# Reading a strand-pairing interface on a phosphoesterase

An arginine sits near the end of the target's chain, with an acidic residue two places before it and two greasy residues right after it. What should a binder set against a positive charge in such company, and what should surround it? The target is a phosphoesterase from Alkalibaculum, and the sequence shown may be one domain of it. The binder is a 70-residue minibinder. Structures and outcomes here are all computed, not measured, and only experiments could confirm them.

Target sequence: MKILVFSDSHGNLFRAKKILEICKDVDLIFHLGDNVRDAIKIQEMVSCPVKYVKGNTDLCEGPLEIIEDICGKRFFLTHGHQYRIKLDLNNLYYAAQEKKADVVLFGHSHVPYQEIVNGILFLNPGSIGDKRWQPKETYGVIEITESGLLEARILDV

Starting binder sequence: MSEAARRLFEEMLERLRRFLRLGAREALILYSSRAARVRSFEEGDFIVYVYYDEDDNPVAALARRRRRRR

The two are predicted to dock like this:
């Protein structure tokens, strides 16, 4: 199982298109918001499912959060703005515990981030479209083997 | 630590090293989410965190690039 994780594309899909041309055998794409319109365009370019959540600048219809059970792991997807993740991760952490998540995918900060906190993987892929203060735009890759081993990476574009 | 746990630890490190050599900014391996303790060490430009369960079996590892300061 191979999952691409994009966030905060902000209308700029040039780099996502490059990654989609290079990455093979992608089973699922997550887009964590800002903007849902970009996720819809990505779905038009790929045959695998694209699932998305709304960011703080998304005015369209769509889910604010998704819970997805994949290969025995519970994924919690949120843009994170409603949990004030720019201040700290405490509120997101408590929500993840209540939802019994194994993996939390979030965006909003444009800062790539990975940490394991009490057995929960927190991953922010950074921004695929607007790097702000980062040296490069970034994205995430998650792979789950048949044995249930999870491998996660944050890559520069 | 048992022999099986040592083998798992070395397999986790080798997987992480491969990802880092291939250019990942950060890499993580997760066997189980039941971590109770963490230990860290430095390897080249990276800090490696290894997570252990209550029985001292390695269950996860995370490697990050160290920040360089002048």
């Amino acid at each position: 199982m191979k999952i691409l994780v994009f966030s905060d594309s902000h209308g700029n899909l040039f780099r996502a298109k490059k990654i989609l041309e290079i990455c093979k055998d992608v089973d699922l794409i997550f887009h964590l918001g800002d903007n849902v319109r970009d996720a819809i365009k990505i779905q038009e370019m790929v045959s695998c499912p694209v699932k998305y959540v709304k960011g703080n600048t998304d005015l369209c219809e769509g889910p604010l959060e998704i819970i997805e059970d994949i290969c025995g792991k519970r994924f919690f997807l949120t843009h994170g703005h409603q949990y004030r993740i720019k201040l700290d991760l405490n509120n997101l952490y408590y929500a993840a515990q209540e939802k019994k998540a194994d993996v939390v995918l979030f965006g909003h900060s444009h800062v790539p981030y990975q940490e394991i906190v009490n057995g929960i993987l927190f991953l922010n892929p950074g921004s695929i479209g607007d790097k702000r203060w980062q040296p490069k735009e970034t994205y995430g890759v998650i792979e789950i083997t048949e044995s249930g081993l999870l491998e996660a990476r944050i890559l520069d574009v | 630590m048992s022999e099986a746990a040592r083998r798992l630890f070395e397999e986790m490190l080798e997987r992480l090293r491969r990802f880092l050599r291939l250019g990942a900014r950060e890499a993580l391996i997760l066997y189980s989410s039941r971590a109770a303790r963490v230990r860290s060490f430095e390897e080249g430009d990276f800090i490696v965190y290894v997570y252990y369960d209550e029985d001292d079996n390695p269950v996860a590892a995370l490697a990050r690039r160290r920040r360089r300061r002048r």

The arginine is the target's R153. In the starting model, F19 on the binder's helix 1 and A24 in the loop after it both rest against it. The binder's strand 1 then runs alongside the target, pairing backbone to backbone with the target's I154, A152 and L150. The binder's strand 4 adds L62 and R64, which meet the target's Q114. Each variant below is compared with the parent, the best design so far, and the starting design is the first parent.

## Strand 4 beside Q114: position 64

The side chain of R64, on the binder's strand 4, hydrogen-bonds to the backbone of the target's Q114. What happens if the substitution R64D swaps its positive charge for a negative one?

The variant comes out behind in the prediction, and the parent stays. The model gives no reliable placement for D64, so its contacts are unknown. One likely reason is charge: the target's E115 is next door, and two acidic groups repel.

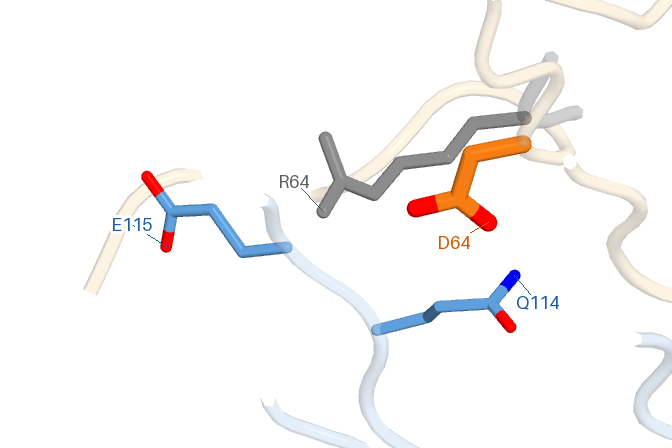
Close-up of R64D, with the old side chain gray, the new one orange and the target's Q114 and E115 blue. Dashes in these pictures mark polar contacts in a single prediction; the description keeps to bonds found in a majority of the models.

Suppose the same arginine, with the same link to the backbone of the target's Q114, becomes a neutral aromatic residue instead: R64Y. Does size make up for charge?

This variant also ranks lower than the parent. Y64 cannot be placed with confidence either. Tyrosine lacks arginine's positive charge, which may matter this close to the target's E115.

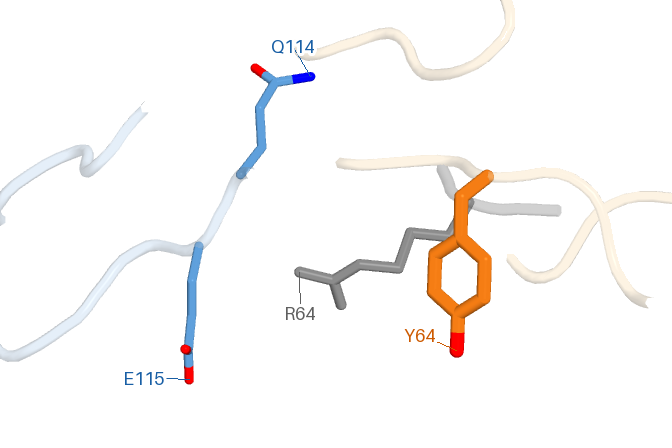
Close-up of R64Y beside the target's Q114 and E115.

## The pairing strand, the helix and the loop: positions 28, 15, 24 and 30

L28 lies in the middle of the binder's strand 1. It packs against the target's I116, L121 and A152, and its backbone pairs with that of A152. Would L28M, one nonpolar side chain for another, do as well?

It comes out behind. M28 has no dependable modelled position, and since both side chains are nonpolar and similar in size, nothing here explains the drop.

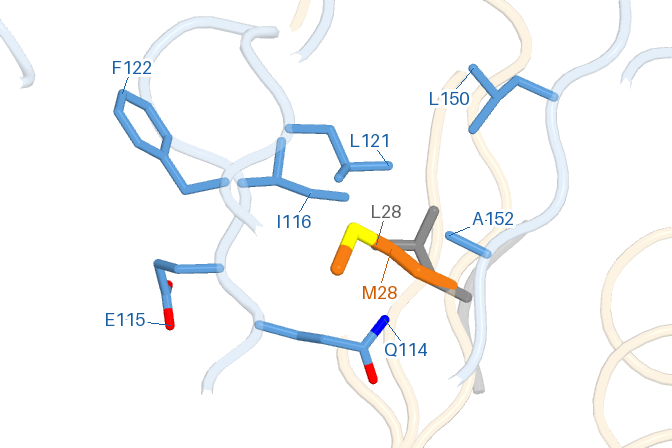
Close-up of L28M with the target's Q114, E115, I116, L121, F122, L150 and A152.

Now two substitutions arrive together, R15E and A24M. On helix 1, R15 packs against the target's L149 and forms a salt bridge with its E151. In the loop, A24 rests on the target's R153. How does the pair fare?

The variant ranks far lower, and the parent is kept. Neither new side chain is placed reliably. E15 would bring a negative charge towards the target's acidic E151, a plausible cost, but the two substitutions cannot be separated here.

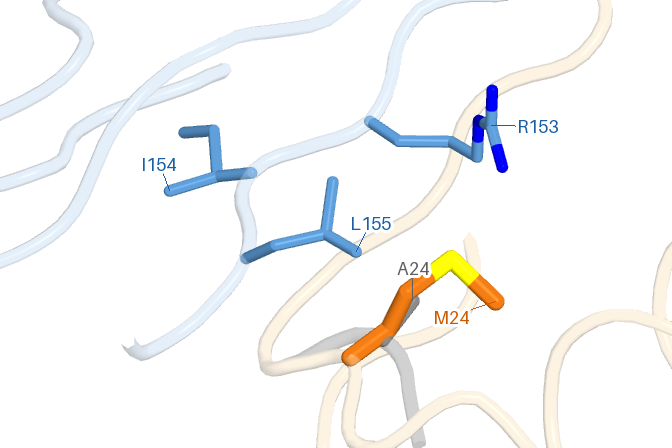
Close-up of A24M with the target's R153, I154 and L155.

Two residues along strand 1 from L28, L30 packs on the target's L150 and pairs with its backbone. Does L30I, which only changes the shape of a nonpolar side chain, alter the ranking?

It does: the variant comes out behind. The pose of I30 is uncertain, and with size and polarity nearly unchanged, the reason stays open.

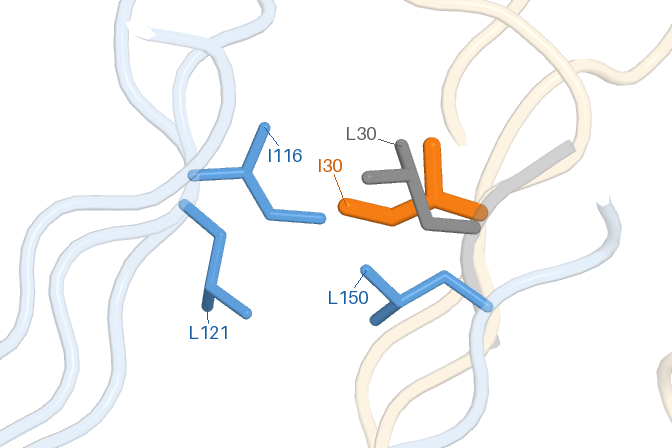
Close-up of L30I with the target's I116, L121 and L150.

## Strand 4 and helix 1: positions 62, 22 and 19

L62, on the binder's strand 4, packs against the target's Q114. What does L62P do there?

It ranks far lower than the parent. No trustworthy contacts can be read for P62. Proline generally fits poorly within strands, so the binder's own fold may suffer, though this is an inference.

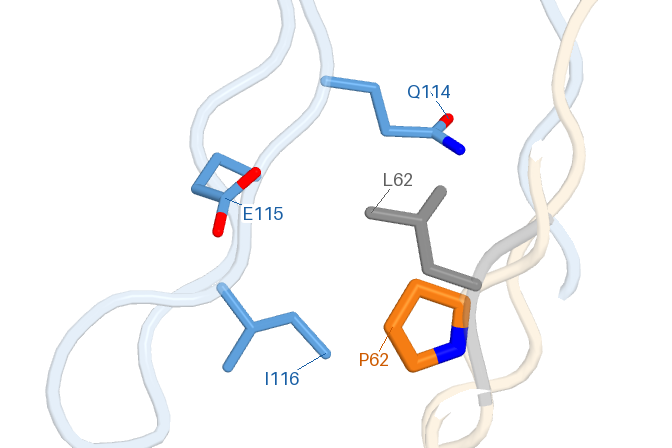
Close-up of L62P with the target's Q114, E115 and I116.

L22 sits on helix 1 and has no steady contact with the target. If L22E puts an acidic residue there, does the ranking move?

The variant comes out ahead in the prediction, so E22 is carried forward and this design becomes the parent. E22 makes only a light, marginal contact with the target's R153. Opposite charges attract, which may help even at the fringe.

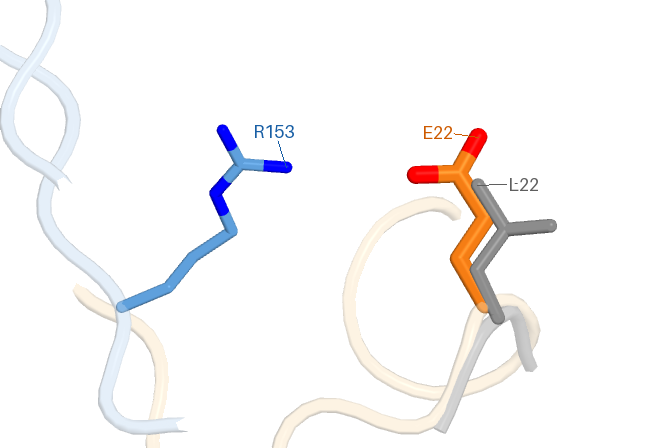
Close-up of L22E near the target's R153.

F19, also on helix 1, lays its aromatic ring against the target's E151 and R153. Both of those are charged, so would the polar side chain of F19N suit them better?

The variant ranks lower, and F19 stays. N19 hydrogen-bonds to both target residues but packs only on R153. Elsewhere, R15 now packs on the target's E151, the backbone of Y31 bonds to its K73, and S33 bonds to its D102, while E26 no longer packs on its I154. Asparagine is much smaller than phenylalanine, and the lost aromatic surface may outweigh the new polar links.

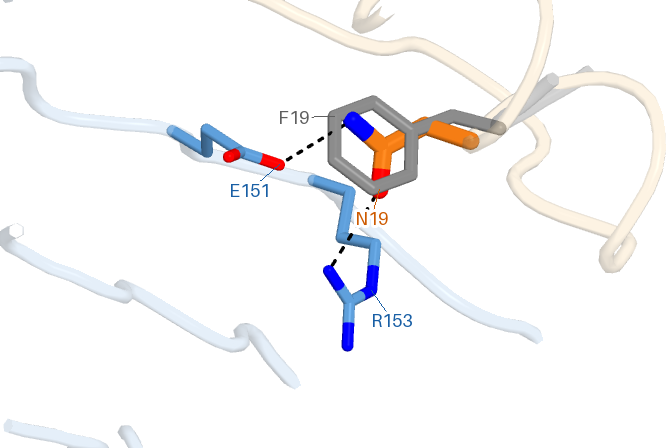
Close-up of F19N with the target's E151 and R153.

## The middle of the pairing strand: positions 28, 30 and 26

Return to strand 1 with two substitutions at once, L28V and L30M. In the parent, L28 packs on the target's I116, L121 and A152 and pairs with the backbone of A152, while L30 pairs with the backbone of L150. What does the combination do?

It comes out far ahead, and both substitutions are carried into the new parent. V28 packs on the target's Q114 and L121, M30 packs on its I116, and both backbone pairings hold. Around them, E26 gains packing on the target's Y113 and L62 gains packing on its E115 and I116, while I29 leaves its L149. Methionine's long, nonpolar side chain may help it reach I116, but the gain belongs to the pair.

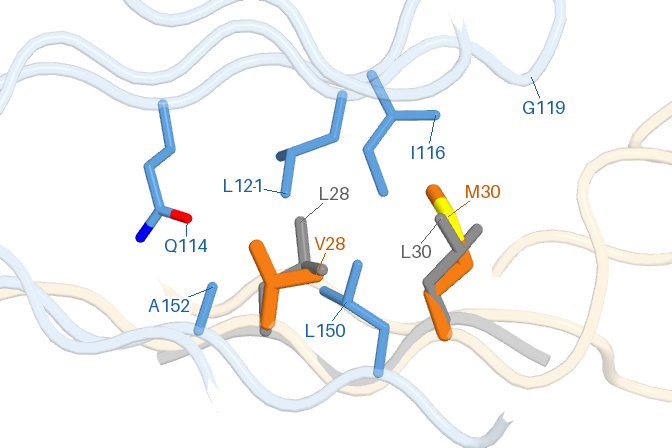
Close-up of L28V and L30M with the target's Q114, I116, G119, L121, L150 and A152.

E26, near the start of strand 1, packs on the target's Y113 and I154. Its side chain hydrogen-bonds to the backbone of Q114, and its own backbone pairs with I154. Can the much smaller serine of E26S hold this place?

The variant ranks higher and becomes the parent, with S26 carried forward. S26 keeps a hydrogen bond to the target's Q114 and the backbone pairing with its I154, but gives up the packing; L62 also lets go of the target's I116. Perhaps serine does well because it stays polar without a negative charge, one that no target residue was seen to balance.

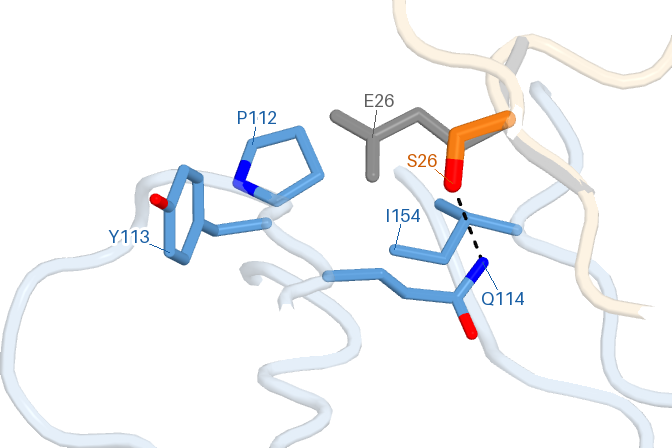
Close-up of E26S with the target's P112, Y113, Q114 and I154.

## Two neighbours of Q114: positions 62 and 26

In this parent, L62 packs on the target's Q114 and E115. Would L62Y, which is larger and can also hydrogen-bond, improve the fit?

It comes out behind. Y62 keeps the packing, and its side chain bonds to the backbone of the target's Q114. R25 also gains packing on the target's I154, and V28 on its I116. However, R64 loses its own bond to the backbone of Q114, so the tyrosine may be replacing a good link rather than adding one.

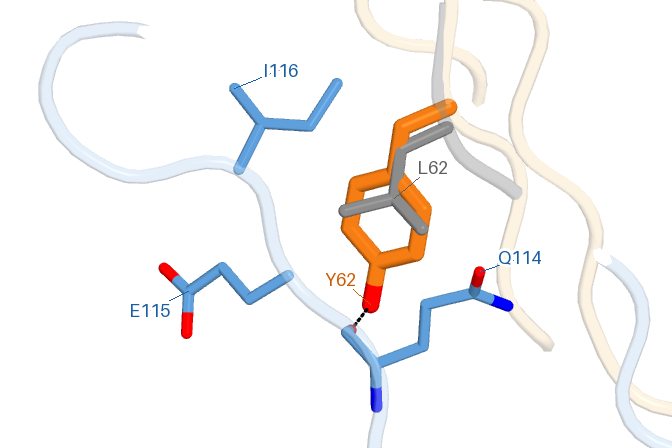
Close-up of L62Y with the target's Q114, E115 and I116.

S26 hydrogen-bonds to the target's Q114 and pairs with the backbone of its I154. What if S26V trades that polar side chain for a nonpolar one?

The variant ranks lower, and serine stays. V26 packs on the target's Q114, its backbone bonds to that residue, and the pairing with I154 survives. M30 gains packing on the target's L121, while A24 loses its R153. Valine's side chain cannot form hydrogen bonds, which may be what costs it beside a polar glutamine.

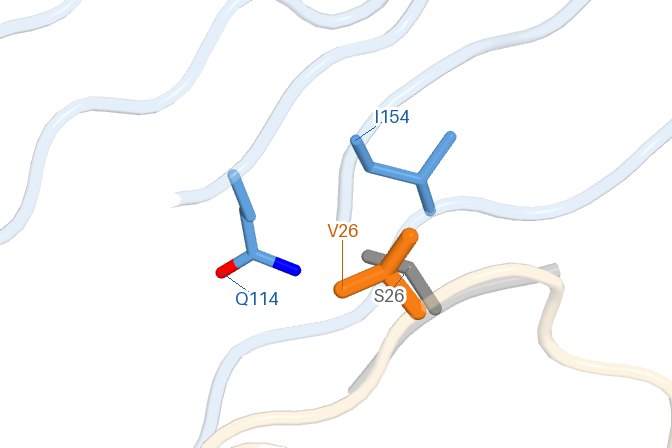
Close-up of S26V with the target's Q114 and I154.

## Around the arginine, and across to strand 4: positions 24, 25, 19 and 62

A24M and R25Y come together next. A24 packs on the target's R153. R25 packs on the target's P112 and P135, bonds to its Q134, pairs with the backbone of its I154 and forms a salt bridge with its D156. Can larger and aromatic side chains replace all this?

The variant falls far behind. M24 packs on the target's R153 and L155, and Y25 packs on its P112, T138, I154 and D156 with the backbone pairing intact. I29 loses its packing on the target's E151. Tyrosine has no positive charge to offer D156, a likely cost, though A24M may share the blame.

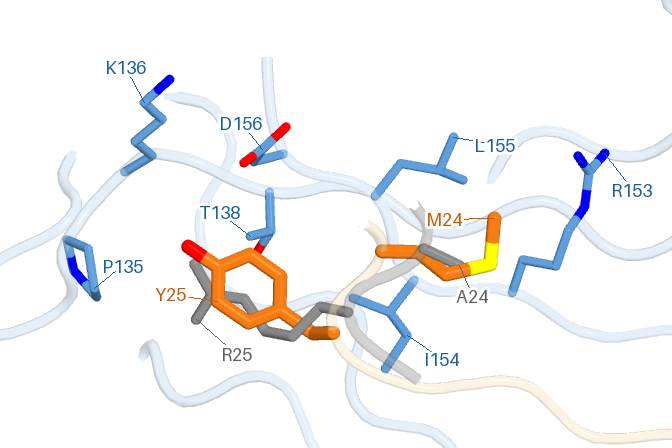
Close-up of R25Y and A24M with the target's P135, K136, T138, R153, I154, L155 and D156.

Another pair joins the helix to strand 4: F19W and L62Q. F19 packs on the target's E151 and R153, L62 on its Q114 and E115. Do a bigger ring and a polar side chain rank above the parent or below it?

Far below. W19 keeps the packing on both of the target's charged residues, while the side chain of Q62 bonds to the backbone of Q114 but no longer packs. V28 gains the target's I116, M30 loses it, I29 leaves the target's E151, and R64 drops its bond to the backbone of Q114. Replacing nonpolar L62 with a polar residue may hurt, but the tryptophan's share is unknown.

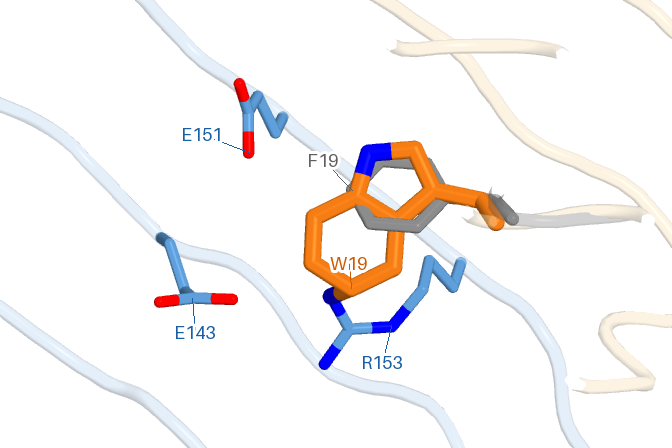
Close-up of F19W with the target's E143, E151 and R153.

## Charge and polarity along the strands: positions 62, 18 and 29

L62 packs on the target's Q114 and on its acidic E115. Should a positive charge go there, as in L62K?

The prediction puts this variant far behind. K62 does form a salt bridge with the target's E115 and packs on it, but leaves Q114. V28 gains packing on the target's I116 and M30 on its L121, while R64 loses its bond to the backbone of Q114. The new charge pair evidently does not make up for what is lost, perhaps including leucine's nonpolar surface.

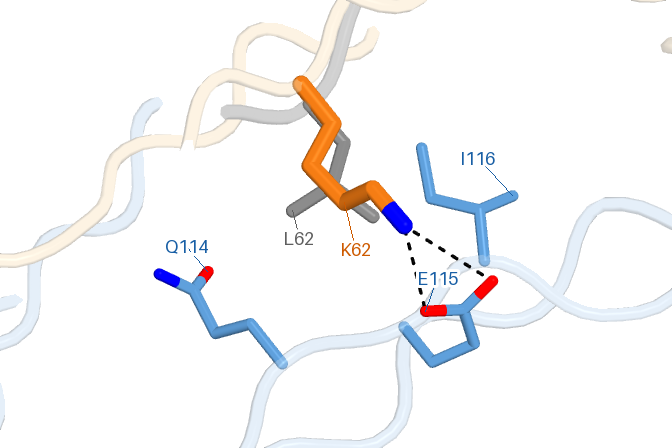
Close-up of L62K with the target's Q114, E115 and I116.

R18, on helix 1, has no steady contact with the target, and I29, on strand 1, packs on the target's E151. What follows when R18L and I29T are made together?

The variant comes out behind. L18 still finds no lasting contact, and T29 only grazes the target's L149, L150 and E151. M30 shifts its packing from the target's I116 to its L121, the backbone of Y31 bonds to the target's K73, and A24 leaves its R153. Threonine is smaller and more polar than isoleucine, which may weaken the packing, but R18L could also contribute.

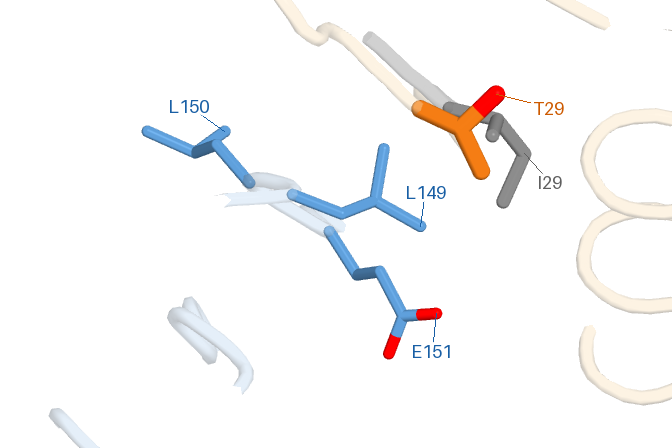
Close-up of I29T with the target's L149, L150 and E151.

Taken alone, I29 can be given a polar partner for the target's E151, the residue it packs on, through I29Q. Is a hydrogen bond worth more than a greasy side chain here?

The variant ranks lower. Q29 bonds to the target's E151 and still packs on it. M30 moves from the target's I116 to its L121, and R64 trades its bond to the backbone of Q114 for a salt bridge with E115. Glutamine's greater polarity may be the cost, since local contacts are not lacking.

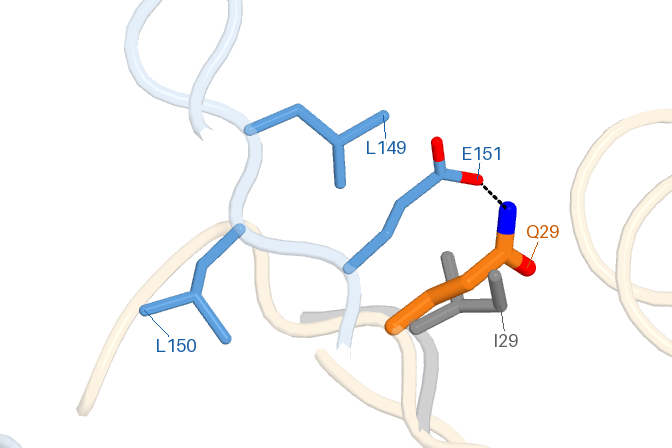
Close-up of I29Q with the target's L149, L150 and E151.

## Small and large side chains: positions 62 and 24

L62 packs on the target's Q114 and E115. Serine serves well at position 26, so does L62S work on strand 4?

It comes out behind. S62 has no steady contact with the target. S26 packs on the target's Q114, the backbone of A27 bonds to that same residue, and M30 exchanges the target's I116 for its L150, but R64 loses its bond to the backbone of Q114. Serine is probably too small to replace leucine's packing.

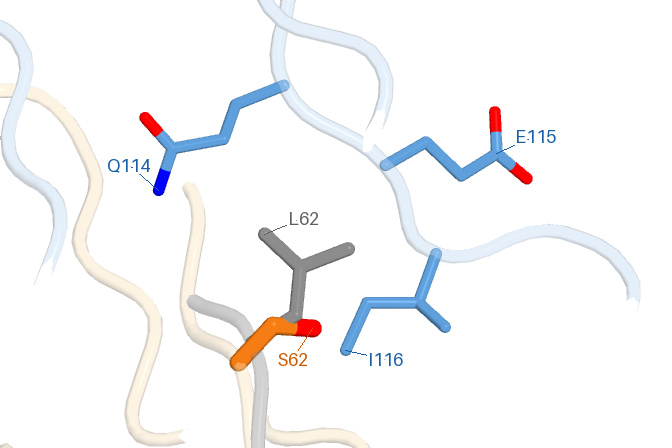
Close-up of L62S with the target's Q114, E115 and I116.

A24 touches the target's R153 with the smallest of side chains. What does a large aromatic one do there, on its own, in A24Y?

It ranks far lower, and alanine remains. Y24 hydrogen-bonds to the target's R153 and packs on both R153 and L155. M30 gains packing on the target's L121, while I29 loses its E151. The direct contacts look richer, so they do not explain the result; crowding by the bulky side chain is one possibility.

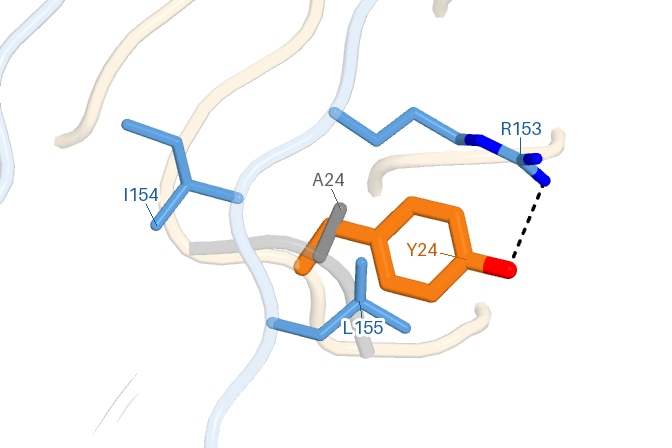
Close-up of A24Y with the target's R153, I154 and L155.

## The design that stands

The best design carries L22E, L28V, L30M and E26S, and it ranks far ahead of the starting design in the prediction. Its modelled interface is confident.

Final binder sequence: MSEAARRLFEEMLERLRRFLREGARSAVIMYSSRAARVRSFEEGDFIVYVYYDEDDNPVAALARRRRRRR

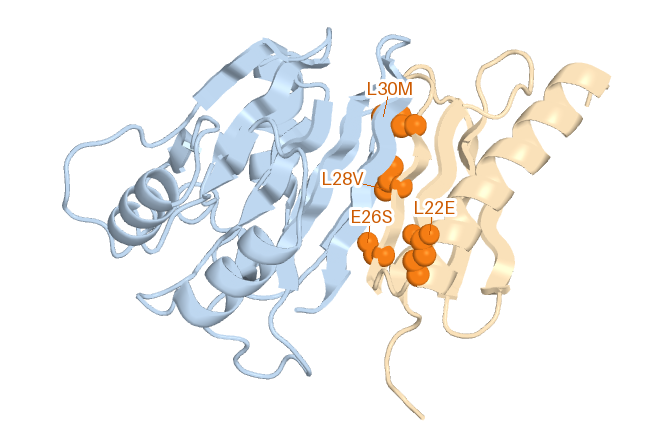
The whole final complex, with the target pale blue, the binder pale orange and the side chains that differ from the start shown as orange spheres.

## What this target wants from a binder

The predictions favor a strand whose backbone pairs with the target's L150, A152 and I154, with side chains chosen place by place. At position 26, beside the target's Q114, a small polar serine ranks above both glutamate and valine. Positions 28 and 30 favor valine and methionine as a pair; methionine at 28 and isoleucine at 30 each fell behind alone in the starting design, so the halves should not be credited separately. Position 29 favors isoleucine over glutamine, and threonine also fell behind, though alongside R18L.

On strand 4, position 62 calls for leucine: proline, tyrosine, lysine and serine all rank lower, as does glutamine when paired with F19W. Position 64 favors arginine, whose side chain holds the backbone of the target's Q114, over aspartate or tyrosine.

Around the target's R153, the predictions favor phenylalanine at 19 over asparagine, a small alanine at 24 over tyrosine, and an acidic residue at 22 over leucine. Tryptophan at 19 and methionine at 24 were tried only in company, so the case against them is weaker. Arginines at 15 and 25, facing the target's acidic E151 and D156, look worth keeping, but they too were replaced only alongside A24M.

What to avoid, then, is bulk at 24, polar or charged replacements for L62, and the loss of positive charge at 64. The broader lesson is that a new hydrogen bond or salt bridge is no guarantee of a better predicted rank: it has to be weighed against the packing and the neighbouring links it displaces.